A binder for this site on an MGMT family protein from an unclassified Streptomyces has to meet two kinds of chemistry at once: helices that expose nonpolar side chains, and loops that offer polar side chains and backbone groups. All structures and binding effects described here are computed, not measured.

Target sequence: MNYPVFNWNVLSGLAKQLNGTRKDWTELHTLLGAVPAGRWTTYGDVAAVIGSHAVPVGSHLSTCGQCPSPWRVLNAAGRVSNGFQWAGHTRTDTPAEILGTEGVYFNGAVADADKRLGPDALRQLLNV

Starting minibinder, 79 residues: GSNEKFLVTIFLSDKDGYEPIKVFLSEIVDEETAKKILEKYKDKKDLKVYEDEDNGKLFVIFPDEEDPGKVIVIEVELL

The predicted pose of the binder on its target:
């Protein structure tokens, strides 16, 4: 893996042409580390809190091995995203299986809506 | 150097919940071609750009014209 040493100037130059938002993922890691077992949230809810978009959040969670609790982040319908993968492809269990062991019931493919943390609840986690 | 390659993927996704639905393009290209692809879309309404430096990725995202619940994503990954 050589992304720490690759020529970021190429991508940064393209991003500057388009007024791109640079993202420090520390806030994402802090937020996800605070989501308790037995609760879940969505890519959109996380994005609203950290000032990003659901797609970069989802892409980052699927590739970053340092992200806590990626299995607690579901799509807007409360389902495991079809884009979900474990960073490094080292696991075969699914987010639904892990959430089930944490007390989150699934009705078919849809997680218990009572266990969802929306943006206000997520912001409260960061403020404690 | 000048021989960096990029994976450019253009896909449809849900706006609020990461859900890649359909891939329109997935090609390895040089820097000049990646820039030309991005220039083609630079004037799209409500376009937003995000960087993931940790993973060498750039995202250009704009609303789908036909479905307001969807976005078009251009993902550029440095290989």

Changes always refer to the binder, and target residues are marked as such. Each variant is built on and compared with the current lead, initially the starting design.

## Variant 1

E51Y with K57F lowers predicted binding. On the third strand, Y51 keeps the backbone pairing with target T21 and adds another with K23, but loses target W8. On the fourth, F57 cannot make lysine's hydrogen bond to target S59 and gains little packing in return.

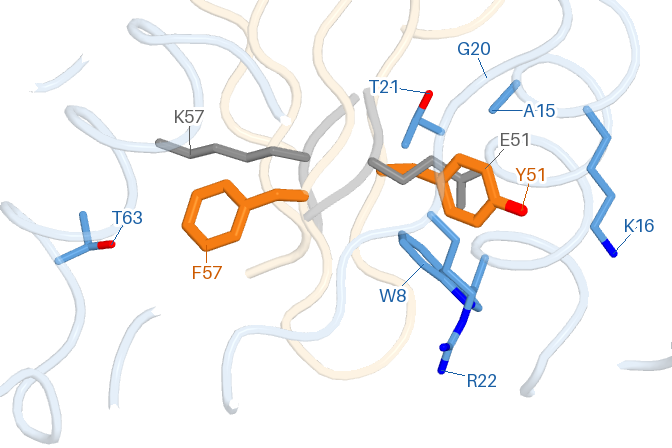
E51Y and K57F near target W8, T21, R22 and T63, with old side chains gray, new ones orange and target residues blue. These views use one predicted model apiece and draw its polar contacts as dashes; the discussion ignores those that don't recur across predictions.

## Variant 2

For binding to the target, L38E, K57E and E75L are predicted to be detrimental. The helix residue L38 rests on target L14, a nonpolar contact that glutamate abandons. Position 57 loses its hydrogen bond to target S59, while position 75 stays marginal. The binder shifts, and its backbone pairing with target T21 breaks.

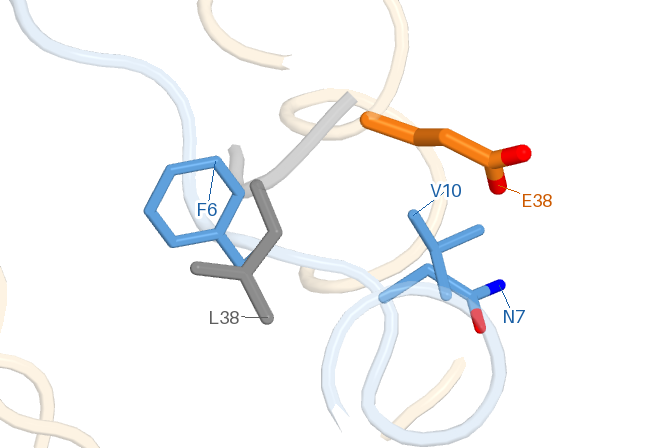
L38E near target F6, N7 and V10, with the old binder laid onto the new pose.

## Variant 3

Introducing E4R and F11D gives a far weaker predicted binder, with no reliable placement on the target. E4 only grazes target N7, whereas F11, on the first strand, lies against target V55. A charge in that nonpolar contact is the likelier cause, although the changes are not separated.

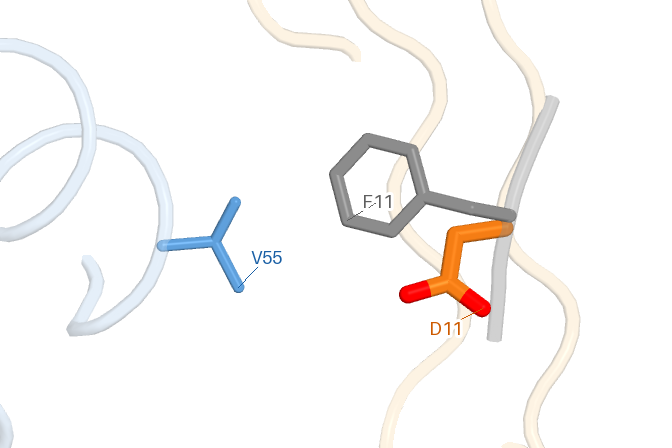
F11D beside target V55, with the variant laid onto the earlier design's pose.

## Variant 4

As far as modelled binding goes, F6M with E31W is about neutral. M6 has a looser hold than phenylalanine on target V10 and L11, while W31 extends the binder helix's contact from target V10 to L14. The two effects may cancel.

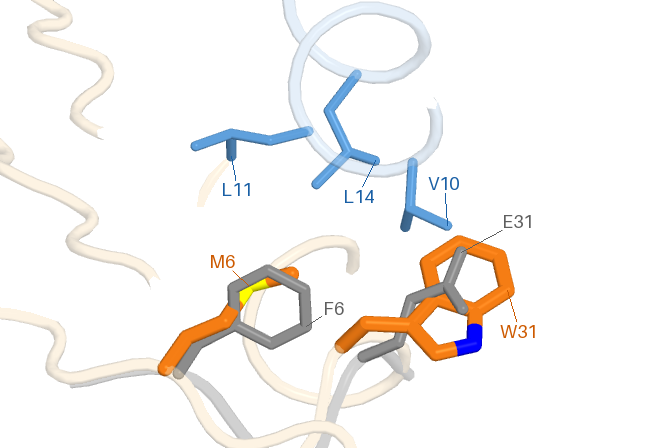
E31W and F6M near target V10, L11 and L14.

## Variant 5

With E4D, K57R and V71L, predicted association deteriorates. R57 keeps the hydrogen bond to target S59 and adds one to T63, and positions 4 and 71 remain peripheral. Losses elsewhere may outweigh that gain: binder K15 releases target H53, and binder I61 leaves target P56.

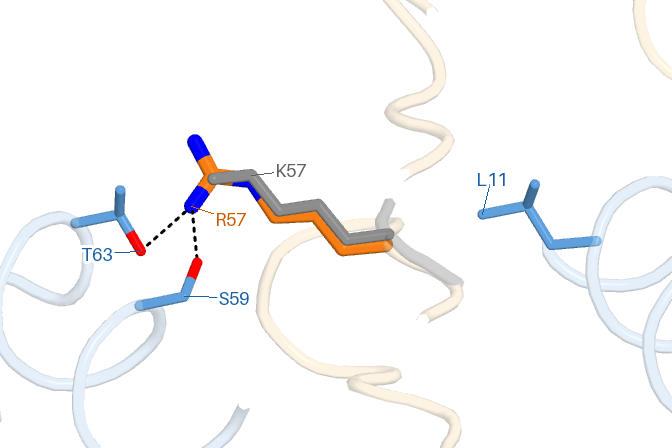
K57R near target L11, S59 and T63.

## Variant 6

In the calculation, L25Y with E31M looks like a downgrade. M31 adds target L11 to the existing V10 contact, and neither residue at position 25 consistently reaches the target. These local contacts do not explain the decline, though binder E51 also loses its backbone pairing with target T21.

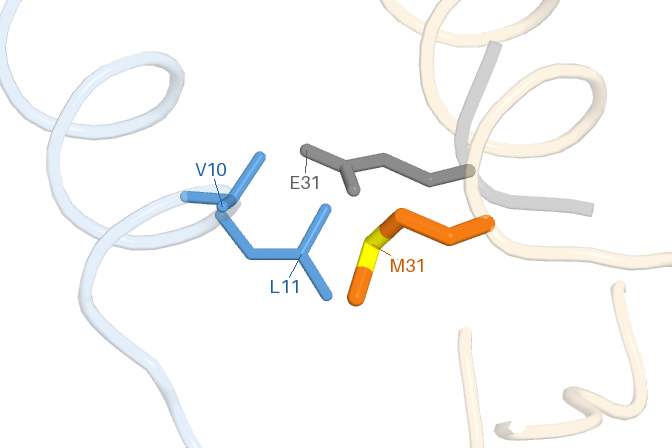
E31M near target V10 and L11.

## Variant 7

S13A, G17D and E31V leave predicted binding about level. Where the loop glycine only brushes the target, D17 meets target N75 and A76 and hydrogen-bonds to the A76 backbone. Against this, V31 leaves target V10 and binder E19 loses its bond to the target N82 backbone. Position 13 remains marginal.

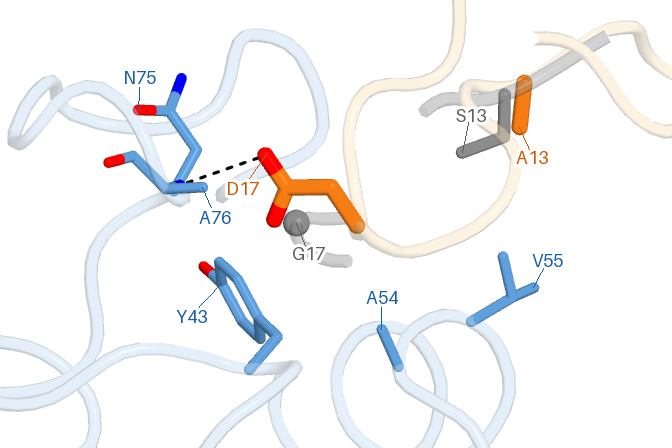
G17D and S13A near target V55, N75 and A76.

## Variant 8

For predicted binding, G17Y with L78F is severely detrimental. Y17 contacts target N75 without aspartate's bond to A76, and the terminal-strand F78 loses leucine's packing against target F6. Binder E19 and P20 also loosen from target N82 and G83. Either ring may be too bulky for its position.

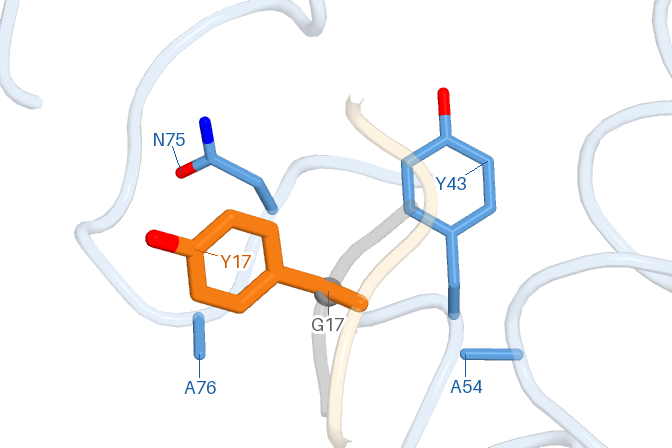
G17Y near target Y43, A54, N75 and A76.

## Variant 9

Introducing Y18E, E19P and P20M gives a weaker predicted binder. E18 takes over the hydrogen bonds that E19 made to target N75, S81 and N82, while P19 and M20 contribute little contact. The polar network thus survives, but the tyrosine's packing against target Y43, V55, G58, S59 and G83 is gone, a plausible source of the decline.

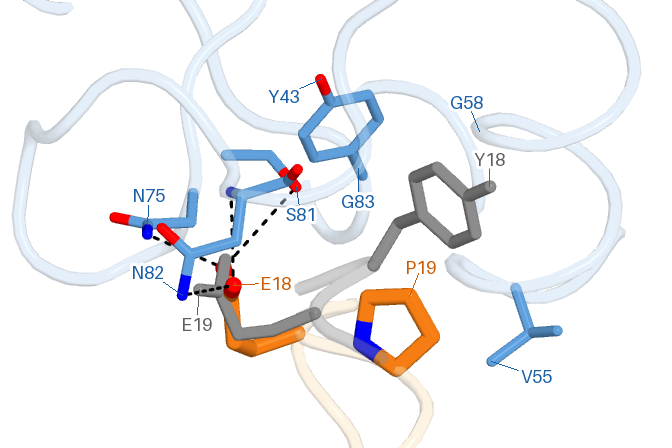
Y18E and E19P near target Y43, V55, N75, S81 and N82.

## Variant 10

As far as modelled binding goes, G17E with N55F is beneficial. E17 reaches target N75 and A76 and bonds to the A76 backbone, as aspartate did. In another loop, F55 trades asparagine's hydrogen bonds to target H60 and T63 for packing against both and C64, and binder D54 settles against target H60. Broader surface coverage may explain the gain. Both changes enter the current lead.

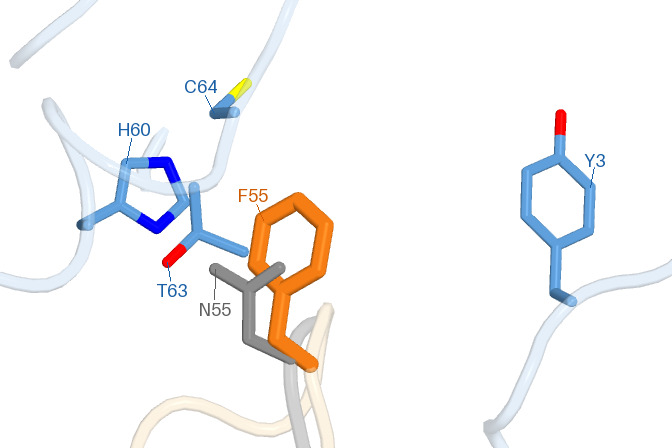
N55F near target H60, T63 and C64.

## Variant 11

With Y18F and E31I, predicted association seems to hold. F18 occupies much the same site as tyrosine, against target Y43, V55, G58 and G83, suggesting that the ring matters more than its hydroxyl. I31 packs more closely on target V10 and L11, without net benefit. Neither change is kept.

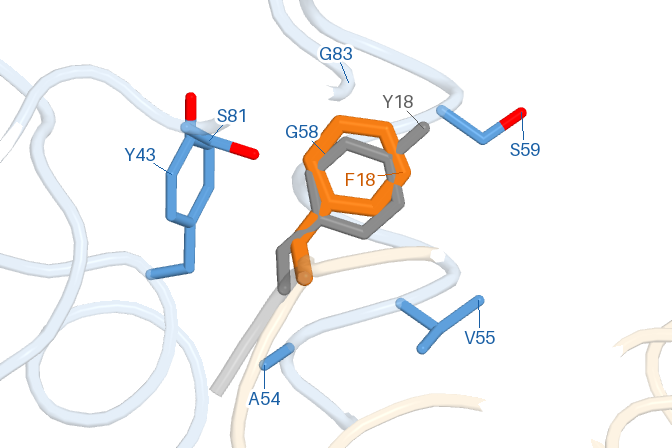
Y18F near target Y43, V55, G58 and G83.

## Variant 12

In the calculation, D16S, F55Y and F59L look like a downgrade. S16 stays marginal, and Y55 retains phenylalanine's partners. The smaller L59, on the fourth strand, keeps target V55 but loses P56 and S59. The binder shifts and its F11 leaves target V55, so thinner packing on this helix is a likely cost.

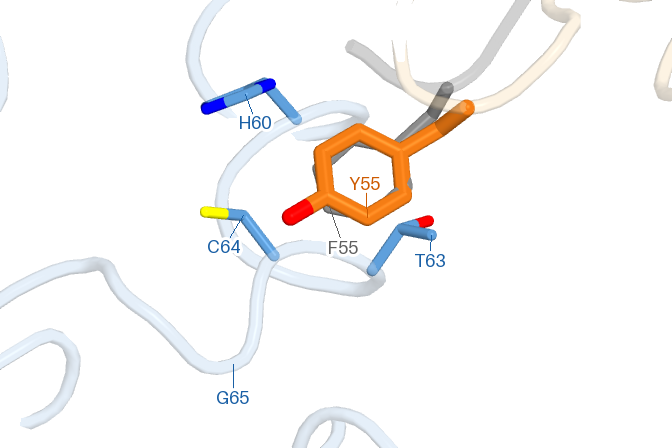
F55Y near target H60, T63 and C64.

## Variant 13

E4V, E19D and E75K raise predicted binding. The shorter D19 gives up side-chain bonds to target N75 and N82, but holds S81 and bonds to the backbone of both N82 and G83. V4 and K75 only skim the target. Binder K57 gains a bond to the target S59 backbone, and binder V76 meets target L11. No change can be credited alone, and all three enter the current lead.

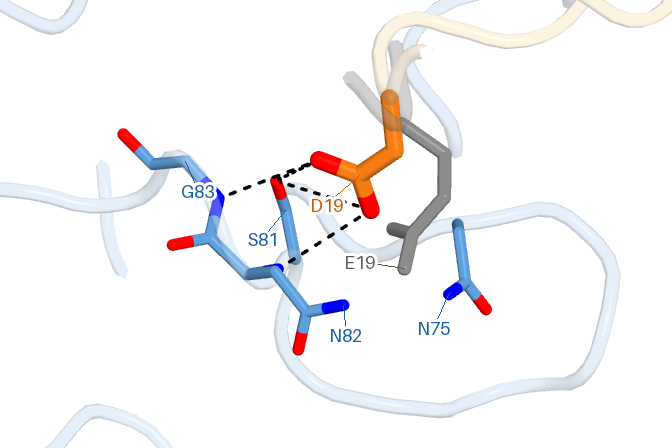
E19D near target N75, S81, N82 and G83.

## Variant 14

For predicted binding, L47R with F55S is about neutral. In its loop, R47 turns a glancing contact with target L18 into packing and a bond to its backbone. S55 surrenders the ring's packing on target H60, T63 and C64. Either arginine compensates or the ring is dispensable. The current lead stands.

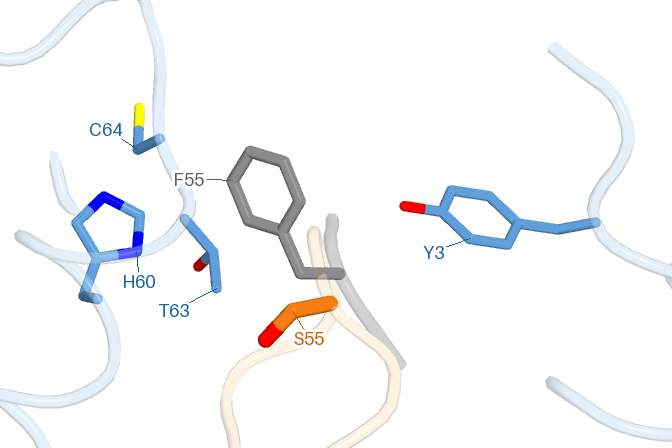
F55S near target H60, T63 and C64.

## Variant 15

Introducing E39D and K75R gives a weaker predicted binder. The helix position 39 and strand position 75 lose only faint contacts, with target Q17 and S59 respectively. The effect may be indirect, since binder K57 loses its bond to the target S59 backbone and binder L58 leaves target L11.

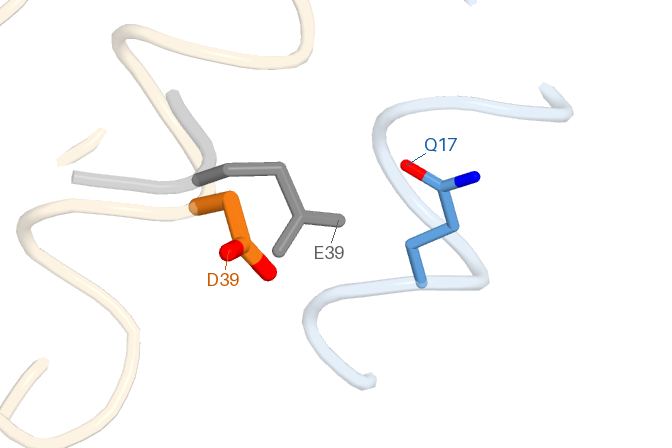
E39D near target Q17.

## Variant 16

As far as modelled binding goes, K15G, D52A and E53R are detrimental. G15 loses the backbone bond to target H53, and A52 cannot make aspartate's hydrogen bonds to target W25 and H60. R53 still touches target W8, but replaces a salt bridge to target R22 with a like charge. Each loss could contribute.

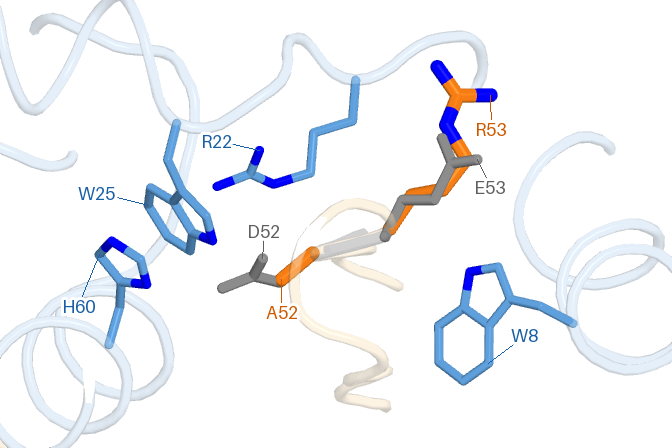
E53R and D52A near target W8, R22, W25 and H60.

## What the predictions favor

The best design is variant 13, carrying E4V, G17E, E19D, N55F and E75K. Its interface is confidently modelled, and its predicted binding is far better than that of the starting design.

Final sequence: GSNVKFLVTIFLSDKDEYDPIKVFLSEIVDEETAKKILEKYKDKKDLKVYEDEDFGKLFVIFPDEEDPGKVIVIKVELL

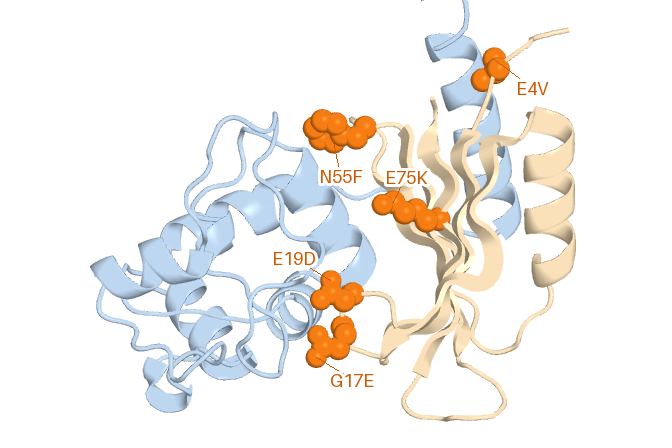
The final complex, with the target pale blue, the binder pale orange and side chains that differ from the start as orange spheres.

Because changes come in groups, individual preferences are inferred. The predictions favor aromatic side chains at binder positions 11, 18 and 59 around target V55, and leucine at 38 against target L14. Phenylalanine at 55 covers target H60, T63 and C64, but may not be essential. Position 31 tolerates varied side chains.

The favored polar contacts come from binder E17 and D19 at the target loop backbone of A76, N82 and G83, D52 at target W25 and H60, E53 opposite target R22, and K57 at target S59. Binder V49 and E51 pair with the target T21 backbone.

The predictions argue against charges at the nonpolar positions 11 and 38, removing the rings at 18 or 59, replacing K57 or the acids at 52 and 53, and placing aromatic rings at 17 and 78 together.